Engineer: The target is the delta subunit of bacterial ATP synthase. The surface that our nanobody is modelled to cover is mostly helical, with oily leucine, isoleucine and phenylalanine side chains set among lysines, arginines and glutamates, and a short stretch of strand at its edge. Here are the two chains.
Target sequence: MKKITAKQYATSLYQAIKEAEGDEQKQKIRNFLEVVKKRKDLKLLKKIFISFTEVYQKEEGILKAEVTFSRDLNSKIKEEVKNWLKDYTGRTATVEEKIDESILGGVIVKFEDTILDASLKNSLKRLQSSLLK
Starting nanobody: EVQLVESGGGLVQTGGSLRLSCTASGSISSFLNIGWYRQVPGTQYELVAGIIGESYTFYEDSVKGRFTISRDNAKNTLYLQMNSLKPEDTGMYYCAGFSLYRGAKSWGQGTQVTVSS

Here is the predicted structure of the unmutated complex.
């Protein structure tokens, strides 16, 4: 007898919602959870919760990046970081901006387990060299 | 960009109660799933409780019956009511949610919960 795994449930949820928006998306999520309930698999909800993030990011090729500046981050710099990450990784990136005046200038880019530190002491030239190829 | 900020941690005695809050800077209803994680130093993050979709909740077995997760969409706040606290509940508690628009988890910075024996 084949059991449905949490990853298979998460993949099915992704397939159901990837083309949907707004209220249609909410309805598909509701319907999915009713299927899980009818199959008596609500005990898997925790694992489905965990697995969905991984499935979604893998299927969409999305990269999460944190960008720290010492001053206000403008939208042009944010887009430049996104474009660079796409060129470097081949993946679309989301940028979460932070202001930290303690870095005294420059930029820190964090994504997954990579940290690229271009603060004042580590010149922009070193960061640019590392980021460009 | 939705930021999450936790509050409500502190020091309590065994058997006490705390209510954690997680306030979102944007619409909390935009998260497909959102929940509470905890970490005792030197251990892995543990998903303690979560909400998926509009109303489906789940709990880690060791907290069932003691913790209650809830969400107030009008206030953009996720709550964790923690009752009958035990020393093993001690840890840094984080709010995290998955946003479909961002395709990523958003994490808070955490709030410390310490339960004295």
């Amino acid at each position: 007898m084949k059991k449905i795994t949490a990853k298979q449930y998460a993949t099915s949820l992704y397939q159901a919602i990837k083309e949907a928006e707004g209220d249609e998306q909410k309805q598909k999520i509701r319907n999915f959870l009713e299927v899980v309930k009818k199959r008596k698999d609500l005990k898997l909800l925790k694992k489905i919760f965990i697995s969905f993030t991984e499935v979604y990011q893998k299927e969409e090729g999305i990269l999460k990046a944190e960008v720290t500046f010492s001053r206000d981050l403008n939208s042009k710099i944010k887009e430049e970081v996104k474009n660079w990450l796409k060129d470097y990784t081949g993946r679309t990136a989301t940028v979460e901006e932070k202001i930290d005046e303690s870095i005294l200038g420059g930029v820190i880019v964090k994504f997954e387990d990579t940290i690229l530190d271009a603060s004042l002491k580590n010149s922009l030239k070193r960061l640019q060299s590392s980021l460009l190829k | 960009e939705v930021q999450l900020v936790e509050s409500g941690g502190g020091l309590v005695q065994t058997g006490g109660s705390l209510r954690l809050s997680c306030t979102a800077s944007g619409s909390i209803s935009s998260f497909l799933n959102i929940g509470w994680y905890r970490q005792v130093p030197g251990t892995q993050y543990e998903l303690v409780a979560g909400i998926i979709g509009e109303s489906y909740t789940f709990y880690e077995d060791s907290v069932k019956g003691r913790f209650t997760i809830s969400r107030d969409n009008a206030k953009n706040t996720l709550y964790l009511q923690m009752n009958s606290l035990k020393p093993e509940d001690t840890g840094m508690y984080y709010c995290a949610g998955f946003s479909l628009y961002r395709g990523a988890k958003s994490w808070g910075q955490g709030t410390q919960v310490t339960v004295s024996s």
What should I know before we go through the substitutions?

Analyst: Nothing here is measured in a lab: the structures are computed, and each effect is called from how a structure prediction model scores the interface. Residues are numbered sequentially along each chain, so the nanobody numbers don't follow an antibody scheme. The starting nanobody has no pose the model is sure of, so early contacts are hard to read.

Engineer: Round one is G35R, in CDR1. How should it rank against the parent, which is still the starting nanobody?

Analyst: Below it, by prediction. Neither Gly35 nor Arg35 comes with a trustworthy pose, so no contact explains the drop. The parent is unchanged.

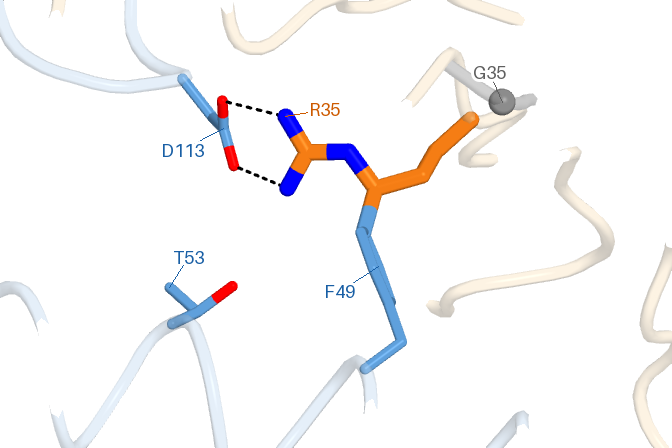
Close-up of G35R, old side chain gray, new one orange and target residues blue (Phe49, Thr53 and Asp113), with the old binder laid onto the new pose. In every panel, a dashed line is a polar contact in that particular model; the text follows the consensus of the predictions, so the two can differ.

Engineer: Next is A104S, in CDR3. If that were the only difference from the parent, would binding stay the same?

Analyst: No, it is predicted to increase, and A104S is carried forward. Ser104 has no steady contact with the target, and the old pose is too uncertain for comparison, so the gain has no visible cause.

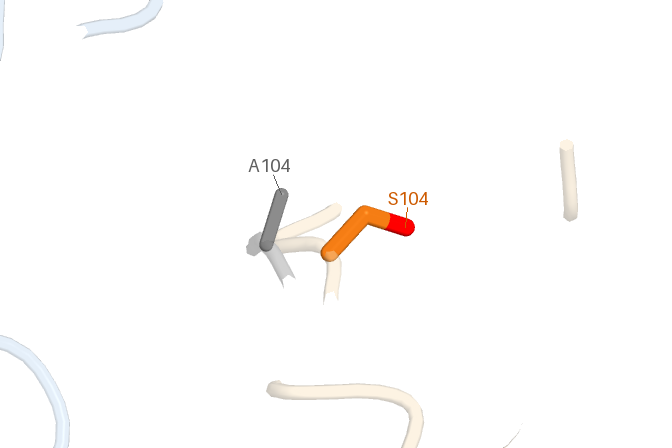
Close-up of A104S, with the old binder laid onto the new pose and no target residue close enough to be drawn.

Engineer: Now K105V, the neighbouring CDR3 position. Tighter or looser than the parent?

Analyst: Much looser, according to the model. In the parent, Lys105 rests against the target's Thr53; with Val105 the confident pose is gone. Valine is an oily side chain replacing a polar, charged one, which may not suit this spot. The substitution is dropped.

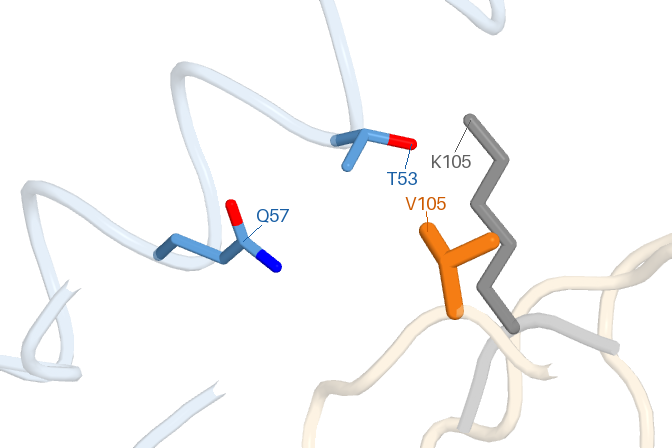
Close-up of K105V, with the target's Thr53 and Gln57.

Engineer: R102Q, also in CDR3. Where does it rank?

Analyst: Above the parent, as predicted, so R102Q joins A104S. Neither Arg102 nor Gln102 holds a steady contact with the target, so the contacts don't account for the improvement.

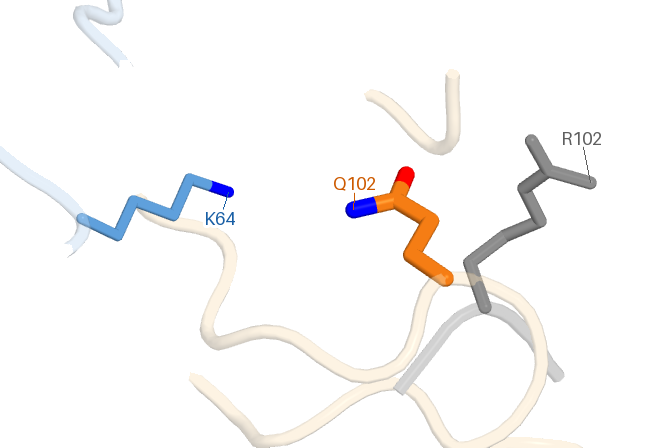
Close-up of R102Q, with the target's Lys64.

Engineer: Moving to CDR2, I52Y. Does binding hold if only that changes?

Analyst: No, a large decrease is expected. The parent's Ile52 nestles against Leu33, Leu45 and Phe49 of the target, and with Tyr52 the model loses its confident pose. Tyrosine is bulkier and carries a polar hydroxyl, so it is probably a poor replacement in such an oily setting. Ile52 stays.

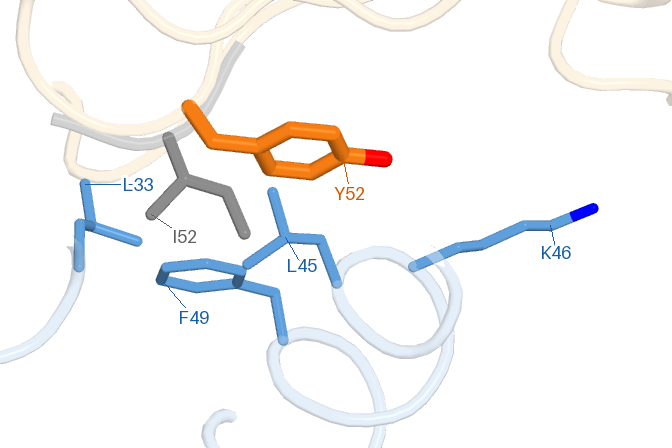
Close-up of I52Y, with the target's Leu33, Leu45, Lys46 and Phe49.

Engineer: Then a pair in CDR1, L32M/N33A. Is the double variant a tighter or looser binder than the parent?

Analyst: Tighter, by prediction, and both substitutions are carried forward. Leu32 touches the target's Leu13, Ile29 and Phe52, while Met32 keeps Leu13 and Phe52. Position 33 lies on Phe49 before and after. The pose also shifts: the binder's Tyr56 gains Lys37, Phe98 gains Phe49 and Leu100 gains Phe52, while Tyr37 loses Phe49 and Glu54 loses Arg30. Alanine removes a polar group facing a phenylalanine, which may help, but the two changes came together and can't be credited separately.

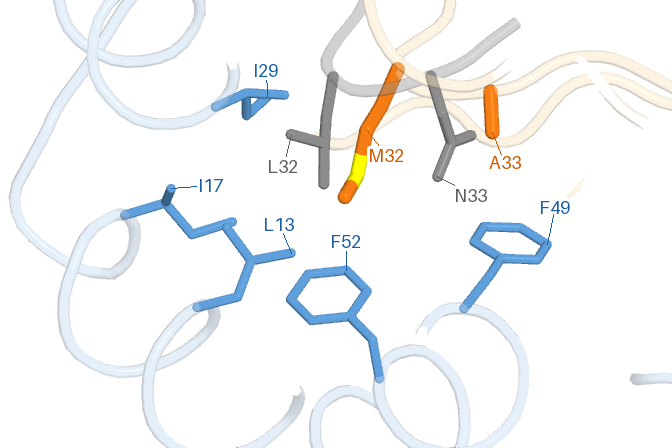
Close-up of L32M/N33A, with the target's Leu13, Ile17, Ile29, Phe49 and Phe52.

Engineer: Back to CDR2 with Y56I/F58L. How does it rank against this new parent?

Analyst: Far below it, in the model's estimate. Tyr56 packs among the target's Leu33, Lys37, Leu42 and Leu45 and hydrogen-bonds to Glu34; Phe58 covers Leu45 and Lys46. The variant has no reliable pose. Both substitutions give up an aromatic ring, a plausible cause, though this round can't say which loss matters more. The parent stands.

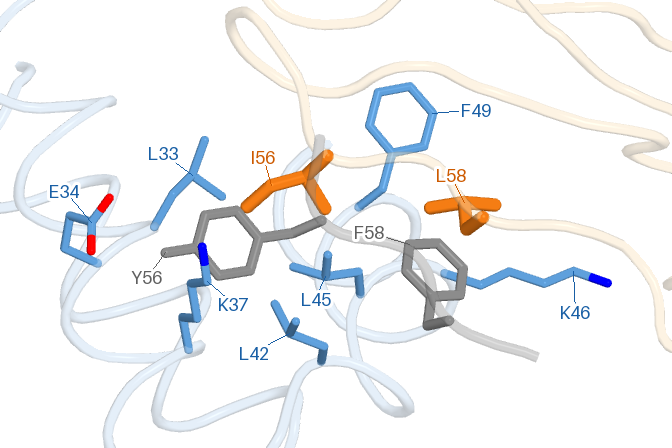
Close-up of Y56I/F58L, with the target's Leu33, Glu34, Lys37, Leu42, Leu45, Lys46 and Phe49.

Engineer: L100Y, in CDR3. Would binding remain the same?

Analyst: No, it is predicted to fall sharply. Leu100 sits against the target's Ile17, Phe52 and Tyr56, and its backbone hydrogen-bonds to Tyr56. Tyr100 lands on Gln25, Lys26 and Ile29 instead, and that hydrogen bond is lost. As the pose shifts, Met32 picks up Ile17, but Leu47 loses its backbone hydrogen bond to Lys46 and Phe98 loses Phe49. The larger, more polar tyrosine probably doesn't fit where leucine did. Leu100 is kept.

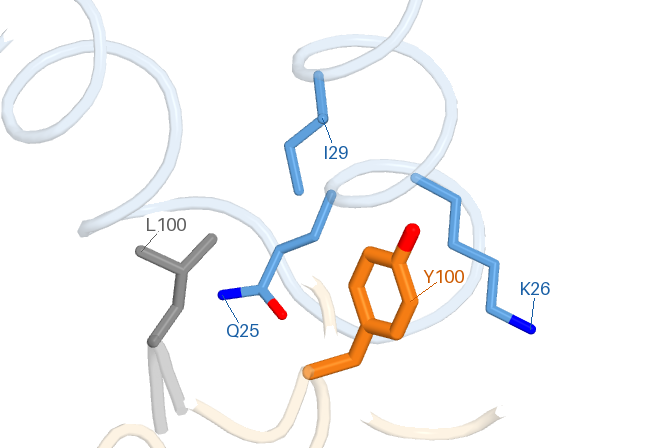
Close-up of L100Y, with the old binder laid onto the new pose and the target's Gln25, Lys26 and Ile29.

Engineer: A triple comes next: S29P in CDR1, F58L in CDR2 and S104A in CDR3. Tighter or looser than the parent?

Analyst: Much looser, the model predicts, and all three are dropped. Ser29 only grazes the target's Lys26, Phe58 packs on Leu45 and Lys46, and Ser104 has no steady contact. The variant has no confident pose. Phe58 has the most contact to lose, so its missing ring is a reasonable suspect, but the triple alone can't prove it.

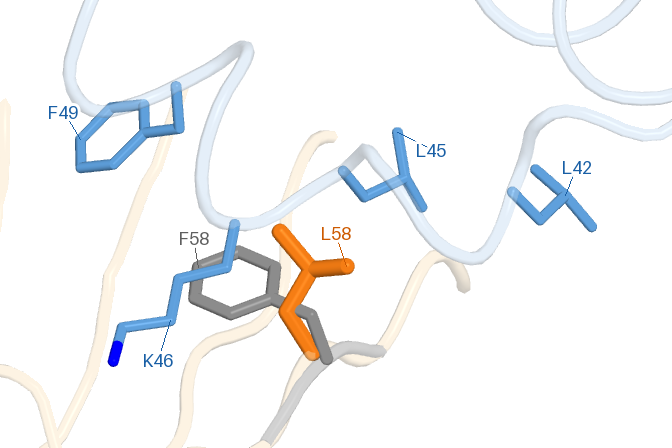
Close-up of F58L from the S29P/F58L/S104A variant, laid onto the earlier design's pose, with the target's Leu42, Leu45, Lys46 and Phe49.

Engineer: Y56D on its own, then. Where does it rank?

Analyst: Far below the parent, by prediction. Tyr56 has the contacts I described with Leu33, Lys37, Leu42 and Leu45, plus the hydrogen bond to Glu34, and Asp56 leaves no confident pose. A small, negatively charged side chain can't replace an aromatic ring among leucines, which likely explains the fall. Tyr56 remains.

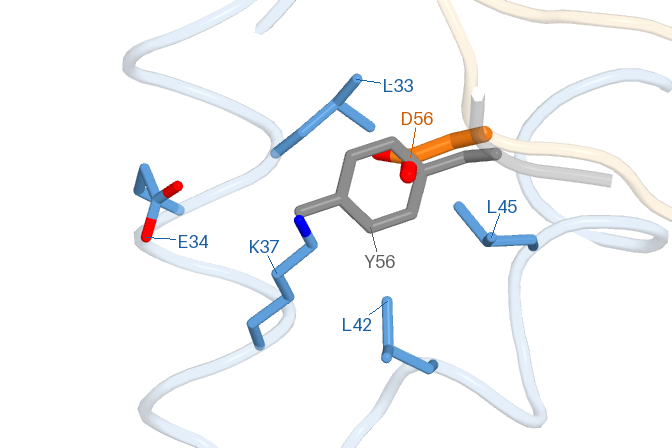
Close-up of Y56D, with the target's Leu33, Glu34, Lys37, Leu42 and Leu45.

Engineer: And F58L alone: does binding stay where it was?

Analyst: No, a large decrease is predicted. This isolates the substitution: losing Phe58 from Leu45 and Lys46 is enough to cost the model its confident pose. Leucine is still oily, so the ring itself seems to matter. Phe58 stays.

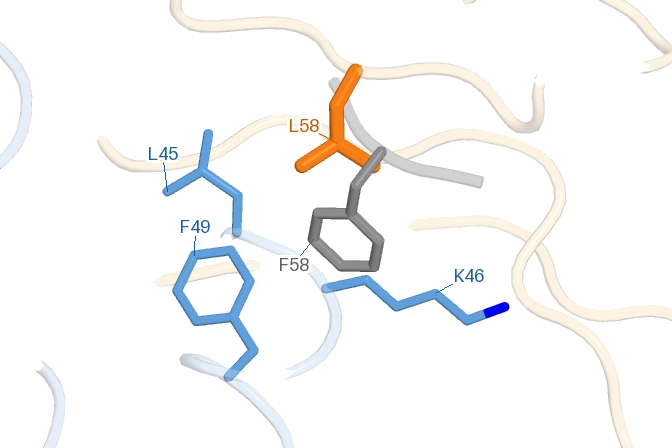
Close-up of F58L, with the target's Leu45, Lys46 and Phe49.

Engineer: M32I, in CDR1. Tighter or looser?

Analyst: Much looser, as modelled. Met32 touches Leu13 and Phe52; Ile32 touches Ile17, Ile29 and Phe52, so the position itself loses little. The pose shifts, however, and contacts go elsewhere: Tyr56 with Lys37, Phe98 with Phe49, and Leu100 with Phe52. Isoleucine's branched, less flexible shape may force that shift. Met32 is retained.

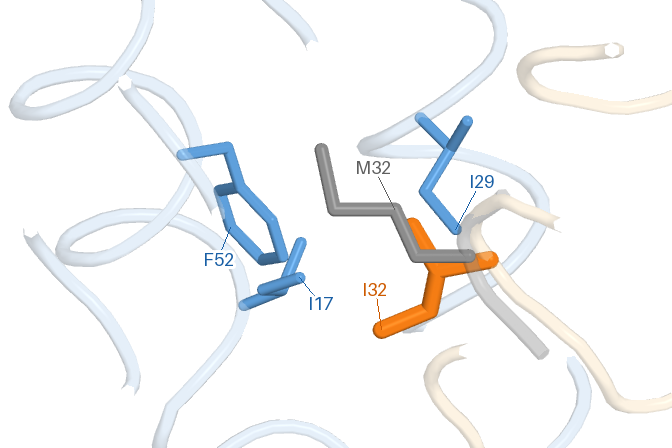
Close-up of M32I, with the old binder laid onto the new pose and the target's Ile17, Ile29 and Phe52.

Engineer: Position 105 again, now K105H. How does it rank?

Analyst: Above the parent, by prediction, and it is carried forward. In this parent Lys105 has no steady contact; His105 lightly touches the target's Phe49 and Thr53, while Phe98 loses Phe52. That is a thin trade, and it doesn't really explain the gain.

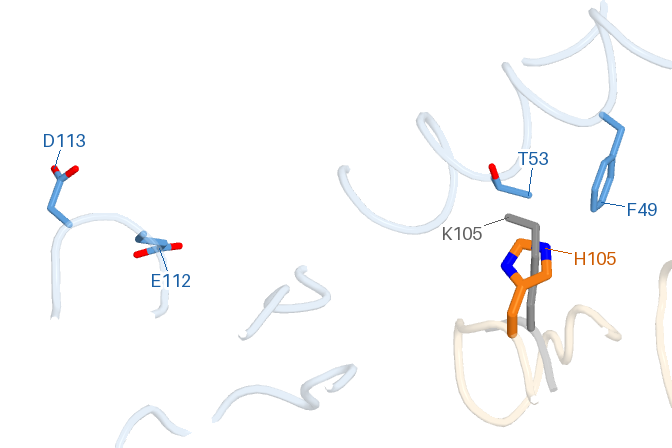
Close-up of K105H, with the target's Phe49, Thr53, Glu112 and Asp113.

Engineer: L100V. Would binding be unchanged?

Analyst: No, it is expected to decrease, though less drastically than with tyrosine. Val100 keeps Ile17, Tyr56 and the backbone hydrogen bond to Tyr56, but swaps Phe52 for Gln25. Phe98 gains Phe52, while the backbone hydrogen bonds from Leu47 to Lys46 and from Gly103 to Gln57 disappear. Valine is smaller, so it probably fills the oily site less well. Leu100 stays.

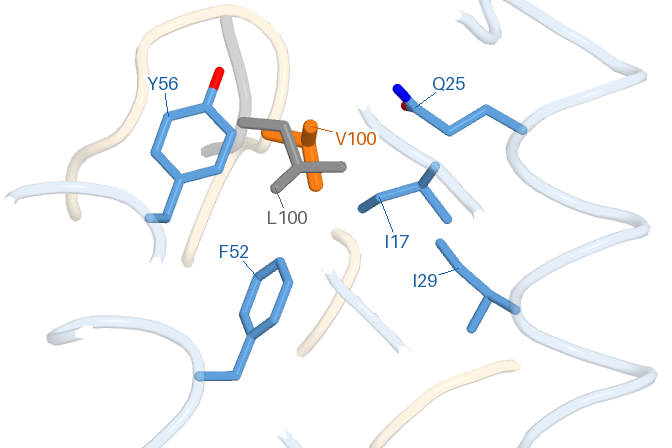
Close-up of L100V, with the target's Ile17, Gln25, Ile29, Phe52 and Tyr56.

Engineer: Three CDR2 substitutions together: G53L/S55G/Y56W. Tighter or looser than the parent?

Analyst: Tighter, the model predicts, and all three are carried forward. Gly53 brushes Ile29 and Leu33, whereas Leu53 packs firmly on Ile29. Position 55 has no steady contact either way. Trp56 keeps Leu33, Lys37 and Leu42 and packs on Glu34, giving up Leu45 and the hydrogen bond. Ser29 gains a backbone hydrogen bond to Lys26. More oily and aromatic surface is a likely reason, but the three can't be separated.

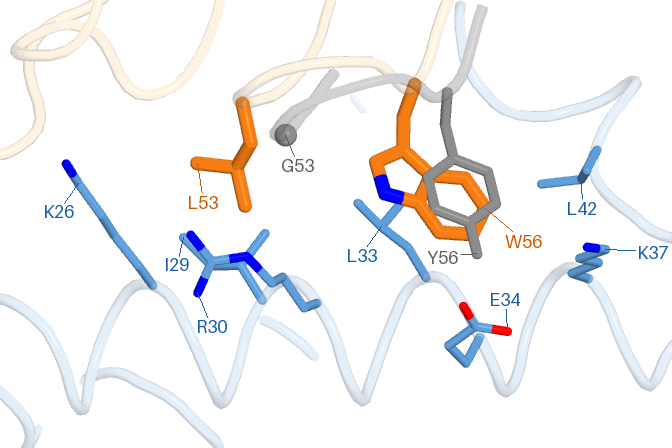
Close-up of Y56W and G53L, with the target's Lys26, Ile29, Arg30, Leu33, Glu34, Lys37 and Leu42.

Engineer: So which design is best overall?

Analyst: That one. It is predicted to bind far better than the starting nanobody, with a confident modelled interface, and it carries L32M, N33A, G53L, S55G, Y56W, R102Q, A104S and K105H.
Final nanobody: EVQLVESGGGLVQTGGSLRLSCTASGSISSFMAIGWYRQVPGTQYELVAGIILEGWTFYEDSVKGRFTISRDNAKNTLYLQMNSLKPEDTGMYYCAGFSLYQGSHSWGQGTQVTVSS

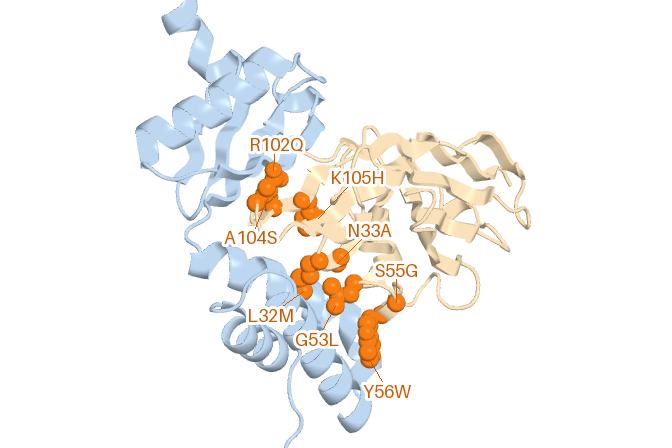
The whole final complex, target pale blue and binder pale orange, with side chains that differ from the start as orange spheres.

Engineer: What does this target want from a binder?

Analyst: The predictions favor oily and aromatic side chains over the helices. In CDR2, position 56 wants a large aromatic: tyrosine serves, tryptophan appears in the best design, and aspartate fails. Position 58 wants phenylalanine, as leucine alone is not enough. Position 52 favors isoleucine over tyrosine. Leu53 looks useful on Ile29, but was never tried alone.

In CDR3, position 100 wants leucine; valine is worse and tyrosine much worse. Phe98, never varied, packs on Phe49, Thr53 and Tyr56. In CDR1, methionine at 32 is favored over isoleucine, while Ala33 on Phe49 is supported only as part of a pair.

Charges belong at the rim, where the final model pairs the binder's Glu54 with Arg30 and Glu60 with Lys46. At 105, histidine is favored over lysine, and valine is best avoided. Gln102 and Ser104 are favored too, for reasons the contacts leave open, and arginine at 35 is not. Above all, avoid trading away the rings at 56 and 58, and judge each substitution by the whole pose, since M32I shows that good local contacts can accompany losses elsewhere.